Interviewer: One target residue stands out here: an aspartate, the only strand residue in a site otherwise built from loops and helices. What surrounds it?

Designer: The target is an SMI1/KNR4 family protein from Micromonosporaceae, and the binder is a small helical protein of 88 residues. Everything we discuss, structures and outcomes alike, is computed, not measured: the predictions rest on a model's own scoring of the interface.

Interviewer: Here are the two sequences we start from.
Target: MMDLPAGVLSRRALSFVRAHGQRKPSNRAQRFAEQWIKQGLDRALVQQAIDYERRWGDLYLPPSVLYNGGPKYLGPDLLVGRWSDGGYIEAGPARFSVSYDFLLGPDGAFGIGDIEFIPLYASVEGWIESLALENEVRSVANEIRKLRGPEVSSLDFSAMLPFPGIPGLSESWLMDDGQIVFVSRGISLISGHLDDVVAIVYSGIPDREASLGLWSS
Starting binder: MVYFDYRENLEPFLKFLAKRLRRKIKRAKEQGYSAEDMYDYFSRNLDDYFGNEEDYERLEDIFYELEDASVDELVEAIVDLMRDILER

Computed backbone of the complex, before any changes:
Amino acid sequence: MMDLPAGVLSRRALSFVRAHGQRKPSNRAQRFAEQWIKQGLDRALVQQAIDYERRWGDLYLPPSVLYNGGPKYLGPDLLVGRWSDGGYIEAGPARFSVSYDFLLGPDGAFGIGDIEFIPLYASVEGWIESLALENEVRSVANEIRKLRGPEVSSLDFSAMLPFPGIPGLSESWLMDDGQIVFVSRGISLISGHLDDVVAIVYSGIPDREASLGLWSS
Amino acid sequence: MVYFDYRENLEPFLKFLAKRLRRKIKRAKEQGYSAEDMYDYFSRNLDDYFGNEEDYERLEDIFYELEDASVDELVEAIVDLMRDILER
Repeated sequence: MMDLPAGVLSRRALSFVRAHGQRKPSNRAQRFAEQWIKQGLDRALVQQAIDYERRWGDLYLPPSVLYNGGPKYLGPDLLVGRWSDGGYIEAGPARFSVSYDFLLGPDGAFGIGDIEFIPLYASVEGWIESLALENEVRSVANEIRKLRGPEVSSLDFSAMLPFPGIPGLSESWLMDDGQIVFVSRGISLISGHLDDVVAIVYSGIPDREASLGLWSS
Repeated sequence: MVYFDYRENLEPFLKFLAKRLRRKIKRAKEQGYSAEDMYDYFSRNLDDYFGNEEDYERLEDIFYELEDASVDELVEAIVDLMRDILER
């Protein structure tokens, strides 16, 4: 794992990708691009797929704690959707049978969709940053609590601040004194059921970890 | 329902897998995937379930032998393969 895009990830995320990532290039978007254009697919969508493949193509990362692990690898293997209802590309194939695809939207948002698109993070980098942060906080937290549906209402969000550098859309990484709180709403939004909201509370984070970028410099 | 565990109930998992395979195979064919491209894509999708090299070879054979088959025929063949693998 040697060739990573510089300047687009935090030090935490770069370290995470270097330690746990593996790249197995397929170059499918590059190989198919001319054919897709000849078939009448939108040039902007094809260019987005090429750019995504160049940046993150065929990168395998450890599974997410949510979304049934997330995509097995990152990559624009299939183009999804039509321009009349918005152009989407596959962000990577699901690890298990799930009812939705992982997608990139026209503005680069990373999300899930079936008939409609639910943006999770503003970018693929946001998704990667979330994996890296979870990996770090899991290793240093004294206690980890998982909350579902109505249990999430027990959290007092008014006292919490957004964790810097991971601007989620449906997903929120929050910080409070000695805690990191992850609230995930993507499944709830696609299913239409409030009971599918999940929160994970990482507590008892040692003070020395504050200097590792949790509160940014 | 967004996820099925095959260990709890194989047939609902296979039914759900078939629905997803149908959509992906149709899309890949429309986008010009050859048998080789189909095998490469779907083996990467499914190999978490594979236990040996024969499983890969059977999937490859499906895509090369049924290259001109309907989407439904391809889905049925792959579901049959996955049933054999997951019942072991």

Designer: The aspartate is the target's Asp101. In the starting binder, Arg20, Arg23, Lys24 and Arg27, all on helix 1, form salt bridges with it. The starting binder is the current lead until a variant beats it.

Interviewer: Take Arg27Tyr with Tyr41Glu. Would you expect the pair to destabilise the complex?

Designer: Yes, the prediction is a large loss, so the starting binder remains the current lead. On helix 1, Arg27 packs on the target's Leu78 and Val80 and bridges to Asp101; Tyr27 only packs on Leu79. On helix 2, Tyr41 packs on Arg28, Asp77 and Leu78 and hydrogen-bonds to Glu90. Glu41 keeps only Leu78 and sits near Asp77, where two negative charges probably repel.

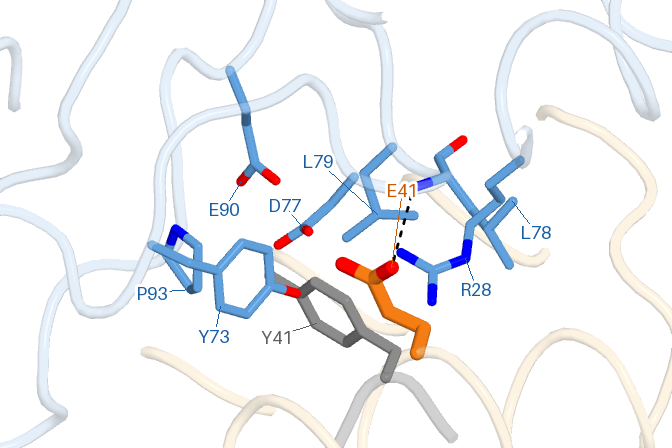
Close-up of Tyr41Glu, with the old side chain gray, the new one orange and the target's Arg28, Asp77, Leu78 and Glu90 among the residues in blue. Here and below, any dashes link polar atoms that lie close in one sampled model; the text follows the consensus of the predictions, so the two can differ.

Interviewer: Say we engineered Arg27Leu, Tyr41Asn, Asn45Met and Asp48Arg into the binder. Gain, loss, or no real change?

Designer: Loss, and a large one as predicted; the lead stands. Before the change, Asn45 packs on the target's Pro93, and Asp48 forms a salt bridge with Lys72, while Arg27 and Tyr41 make the contacts just described. Afterwards the model can't place the binder with any confidence, so there are no trustworthy new contacts to explain the result, and no single replacement can be blamed.

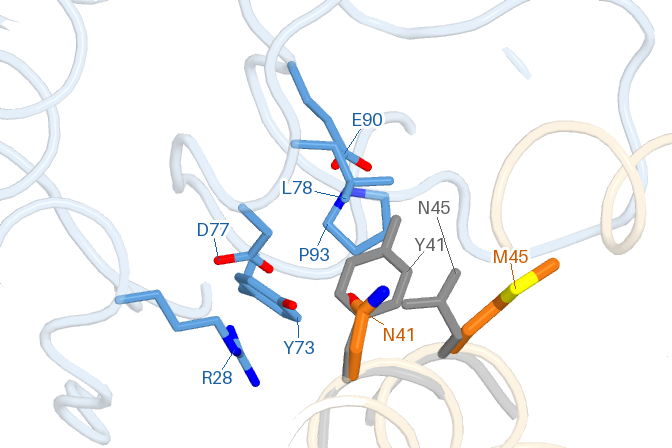
Tyr41Asn and Asn45Met, laid onto the earlier design's pose, near the target's Arg28, Asp77, Leu78 and Pro93.

Interviewer: Categorise Arg20Lys plus Gln31Leu: affinity-enhancing, reducing or neutral?

Designer: Affinity-enhancing, by prediction, so this variant becomes the current lead. Both sites are on helix 1. Arg20 hydrogen-bonds to the backbone of the target's Val98 and Tyr100 and bridges to Asp101; Lys20 instead reaches the backbone of Arg95 and Val98 and packs on Phe96. Gln31 gives up its contacts with Leu78 and Leu79, and Leu31 packs on Gln35 and Trp36. A greasy side chain plausibly suits Trp36, though the pair can't be separated.

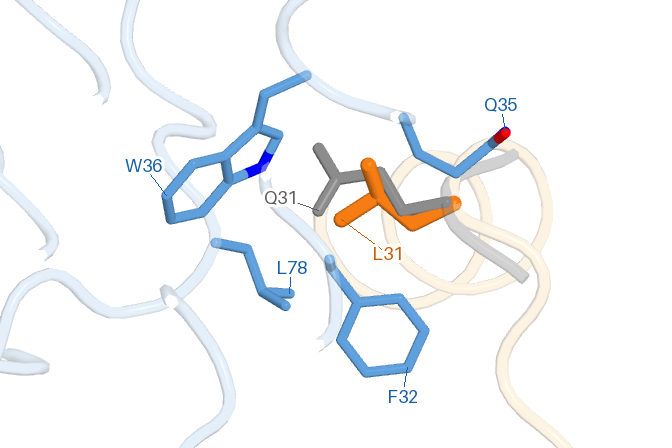
Gln31Leu beside the target's Gln35, Trp36 and Leu78, with the old binder laid onto the new pose.

Interviewer: What's the binding verdict on Phe16Val, Glu30Thr, Asp37Glu and Asn45Phe?

Designer: Unfavorable: much weaker binding is predicted, and the lead is unchanged. Phe16, on helix 1, packs on the target's Phe96, Val98 and Ser99; the smaller Val16 touches only Ser97, and that lost coverage probably hurts. Glu37 keeps the salt bridge with Arg31. Phe45 still packs on Pro93 but not Phe96. Position 30 makes only marginal contact either way. The four replacements come together, so the blame stays shared.

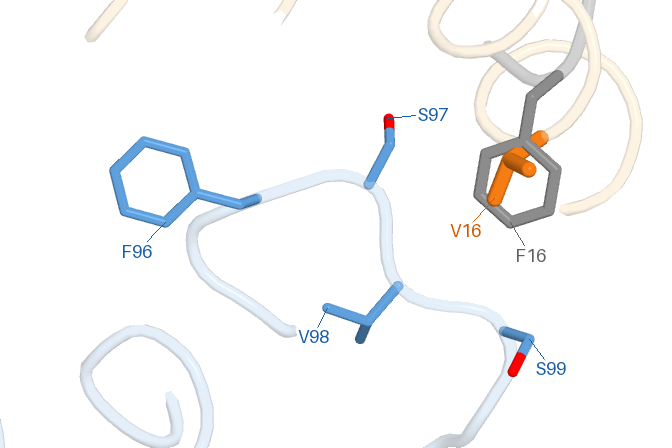
Close-up of Phe16Val against the target's Phe96, Ser97, Val98 and Ser99.

Interviewer: Next, Phe16Asn, Lys19Arg, Arg27Ile and Glu54Gly. Would you expect them to destabilise the complex?

Designer: No, the complex is predicted to be more stable, and this variant becomes the current lead. Asn16 swaps packing for hydrogen bonds to the backbone of the target's Phe96 and Val98. Arg19 gains one to the backbone of Ser99, where Lys19 has no steady contact. Ile27 packs on Leu78 and Arg82. Position 54, on helix 3, touches nothing steadily before or after. My inference is that polar side chains at 16 and 19 suit the exposed backbone there, but the gain belongs to the group.

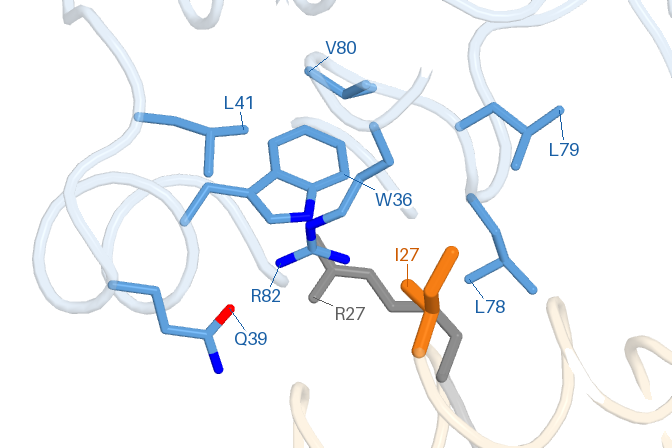
Close-up of Arg27Ile near the target's Leu78, Val80 and Arg82.

Interviewer: Say we engineered Lys20Phe and Arg23Lys into that lead. Gain, loss, or no real change?

Designer: Loss, predicted to be large, so the lead holds. In it, Lys20 packs on the target's Phe96 and Ser99, hydrogen-bonds to the backbone of Val98 and Tyr100, and bridges to Asp101. Phe20 keeps only Phe96. Lys23 holds Arg23's salt bridge with Asp101 but loses its packing on Leu79 and its hydrogen bond to the backbone of Arg82. Phenylalanine can't replace lysine's charge, which probably matters beside an aspartate.

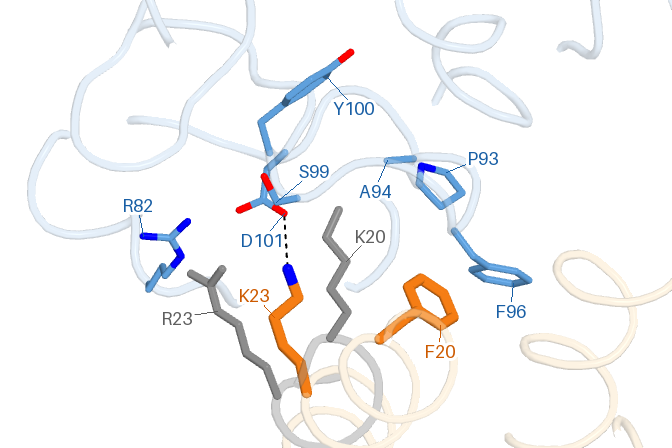
Close-up of Lys20Phe and Arg23Lys around the target's Arg82, Phe96, Ser99 and Asp101.

Interviewer: Categorise Leu31Met, Arg44Gly, Leu46Met and Asp47Ser.

Designer: Affinity-reducing, by prediction, and the lead is kept. Met31 still packs on the target's Trp36, and Met46 still packs on Phe96. On helix 2, Arg44 bridges to Asp58, hydrogen-bonds to Tyr60 and packs on Tyr73; Gly44 has no side chain to do any of that. Ser47 replaces Asp47's salt bridge with Lys72 by a hydrogen bond. Lost polar and charged contacts are a likely reason, but the four aren't isolated.

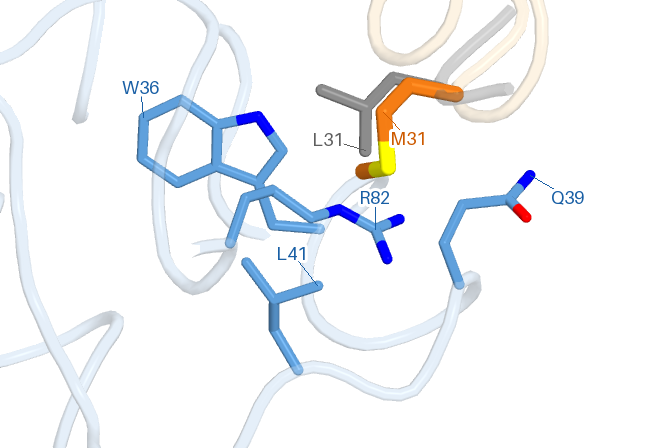
Leu31Met beside the target's Trp36, Gln39 and Leu41, with the old binder laid onto the new pose.

Interviewer: And the verdict on Phe13Met with Leu46Asp?

Designer: Unfavorable: binding is predicted to be much weaker, and the lead stays put. Phe13, on helix 1, packs on the target's Phe96 and Ser97, while Met13 keeps only Ser97. Leu46, on helix 2, also packs on Phe96; Asp46 leaves it for a salt bridge with Lys72. So both lose their hold on Phe96, and the new charge probably doesn't repay that greasy contact.

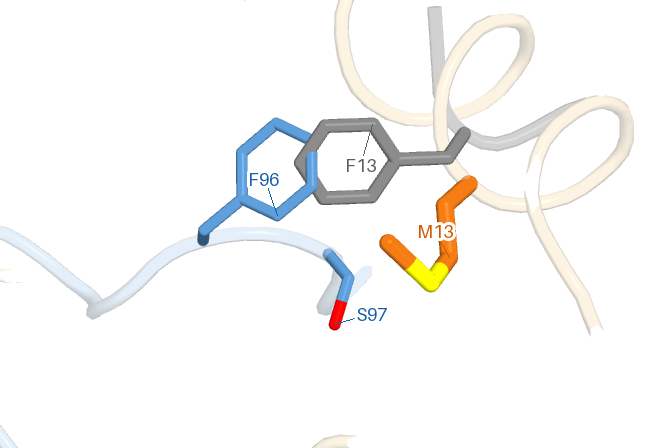
Close-up of Phe13Met at the target's Phe96 and Ser97.

Interviewer: Would you expect Asn16Met with Ile27Gln to destabilise the complex?

Designer: Yes, it is predicted to be less stable, so the lead remains. Met16 packs on the target's Ser97, Val98 and Ser99 but drops Asn16's hydrogen bonds to the backbone of Phe96 and Val98. Gln27 only grazes Leu78 and Val80, where Ile27 packs on Leu78 and Arg82. Methionine's side chain can't satisfy that backbone, which is a likely part of the loss.

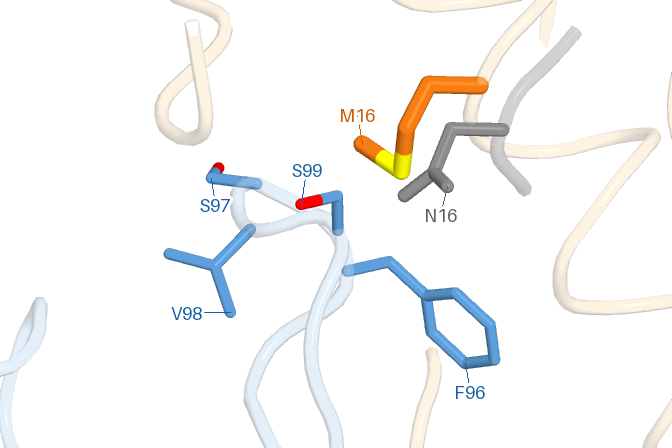
Close-up of Asn16Met against the target's Phe96, Ser97, Val98 and Ser99.

Interviewer: Say we engineered Tyr3Thr and Lys20Ser. Gain, loss, or no real change?

Designer: Loss, again predicted to be large, with no change of lead. Tyr3, in the loop before helix 1, packs on the target's Asn68 and Ser97; Thr3 keeps Asn68 only. Ser20 has no steady contact at all, so everything Lys20 does at Phe96, Ser99 and Asp101 disappears. Serine is probably too short, and uncharged besides.

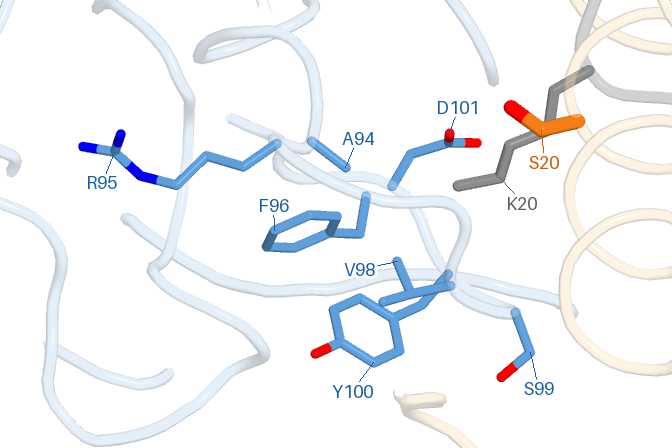
Close-up of Lys20Ser near the target's Phe96, Val98, Tyr100 and Asp101.

Interviewer: Categorise Val2Leu plus Leu17Phe.

Designer: Affinity-neutral, as predicted, so the lead isn't replaced. Leu2 keeps Val2's backbone pairing with the target's Ser99, though its side chain moves from Tyr100 to Ser191. Phe17 packs on Phe96 just as Leu17 does. Similar greasy character at both positions probably explains the small effect.

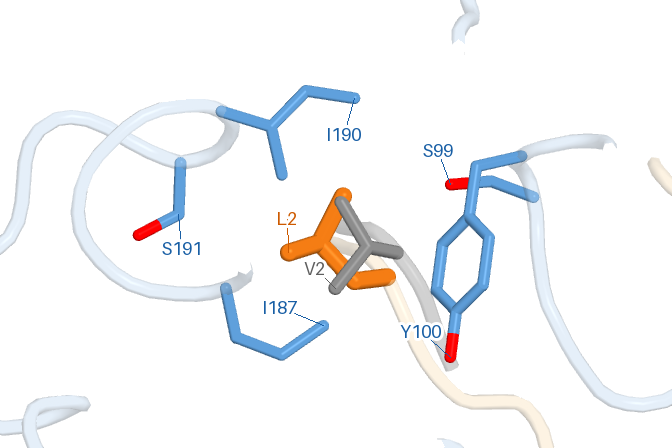
Close-up of Val2Leu near the target's Ser99, Tyr100 and Ser191.

Interviewer: What's the verdict on Phe4Asn with Asn45Tyr?

Designer: Unfavorable: much weaker binding is predicted, and the lead survives. Phe4, in the first loop, pairs backbone to backbone with the target's Ser97 and packs on Ser97, Val98 and Ser99. Asn4 has no steady contact. Tyr45 still packs on Pro93 and Phe96, as Asn45 does, so the lost contacts at position 4 are the likelier cause, though the two aren't tested apart.

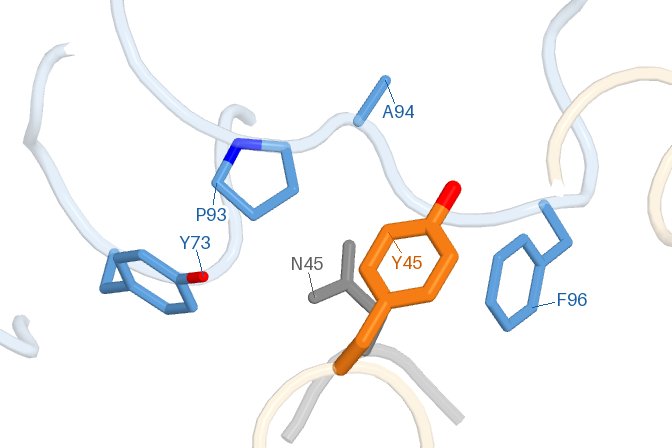
Close-up of Asn45Tyr beside the target's Pro93 and Phe96.

Interviewer: Would Phe4Leu with Glu30Lys destabilise the complex?

Designer: Yes, a loss of stability is predicted, and the lead carries on. Leu4 keeps the backbone pairing with the target's Ser97 but loses Phe4's side-chain packing. Lys30 keeps the hydrogen bond from its own backbone to Gln39. The smaller side chain at position 4 probably covers less of the strip from Ser97 to Ser99.

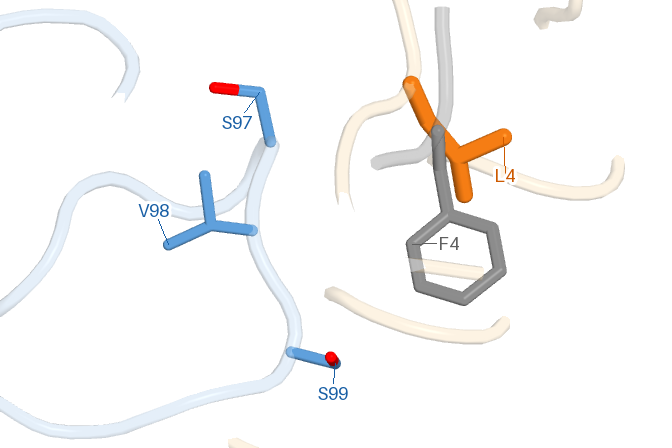
Close-up of Phe4Leu against the target's Ser97, Val98 and Ser99.

Interviewer: Say we engineered Val2His and Lys20Met. Gain, loss, or no real change?

Designer: Loss, and a large one by prediction; the lead is retained. His2 keeps the backbone pairing with the target's Ser99 and adds a hydrogen bond to it, plus packing on Ile190 and Ser191. Met20, however, packs only on Phe96, without the backbone hydrogen bonds or the salt bridge to Asp101. An uncharged side chain there probably costs more than His2 brings.

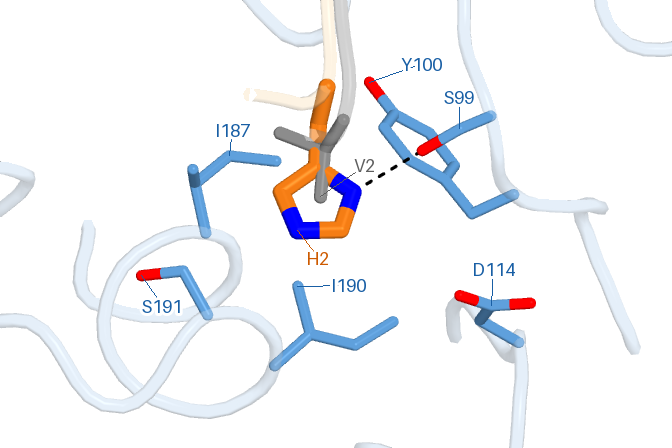
Close-up of Val2His near the target's Ser99, Tyr100, Ile190 and Ser191.

Interviewer: Categorise Met1Gly, Val2Leu, Tyr6Pro and Leu10Pro.

Designer: Affinity-reducing, by prediction, so the lead is not displaced. Leu2 now loses both the backbone pairing with the target's Ser99 and the packing on Tyr100. Met1 barely meets Ser99, and Gly1 doesn't meet it steadily. Positions 6 and 10 have no steady target contact before or after. Proline fits poorly inside a helix, so Leu10Pro may disturb helix 1, but that is inference.

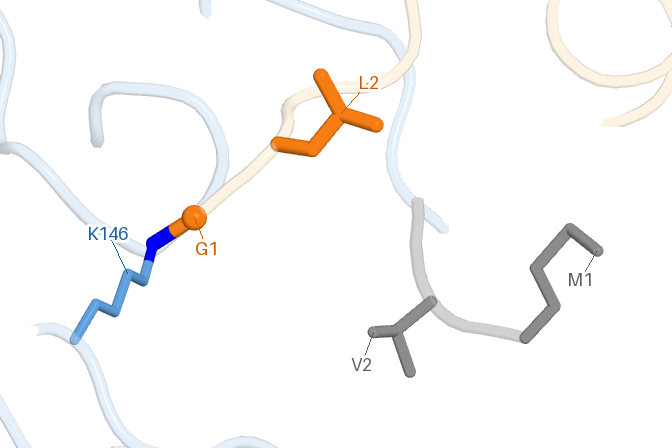
Val2Leu and Met1Gly near the target's Lys146, with the old binder laid onto the new pose.

Interviewer: So which design ends up on top?

Designer: The variant that brought in Asn16, Arg19, Ile27 and Gly54, on top of Lys20 and Leu31. It is predicted to be far better than the starting binder, with a confidently modelled interface.
Final binder: MVYFDYRENLEPFLKNLARKLRRKIKIAKELGYSAEDMYDYFSRNLDDYFGNEGDYERLEDIFYELEDASVDELVEAIVDLMRDILER

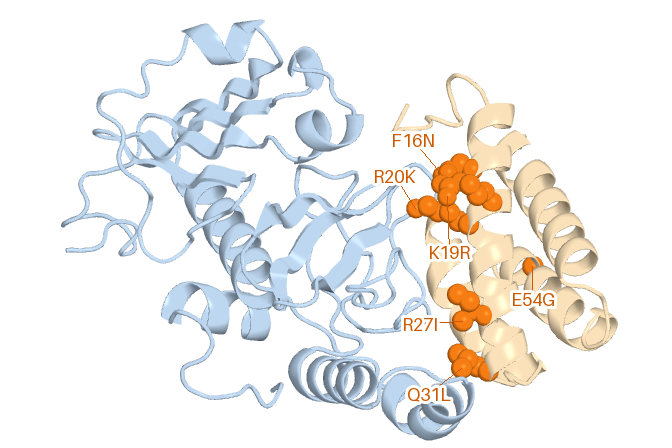
The whole final complex, with the target pale blue, the binder pale orange and the side chains that differ from the start shown as orange spheres.

Interviewer: What does this target want from a binder?

Designer: The predictions favor a long, positively charged side chain at position 20, reaching Asp101 and the nearby backbone. Phe, Ser and Met there all come with large predicted losses, each alongside another replacement. They favor Phe at position 4 over Asn or Leu, with the same caveat. The target's Phe96 wants greasy neighbours: Phe13, Leu17, Leu21 and Leu46 supply them, and Leu17 seems to tolerate Phe.

Position 16 looks best as Asn, bonding to backbone; Val and Met both appear in losing groups. Leu31 suits Trp36, and Ile27 suits Leu78, although Leu27 sits in a failed group, so that lesson is loose. On helix 2, keep Tyr41 by Arg28 and Leu78, Arg44 by Asp58, and acids at 47 and 48 by Lys72.

What to avoid, on these predictions, is a negative charge near Asp77, an uncharged residue facing Asp101, a charge in place of grease at Phe96, and, more tentatively, proline in helix 1.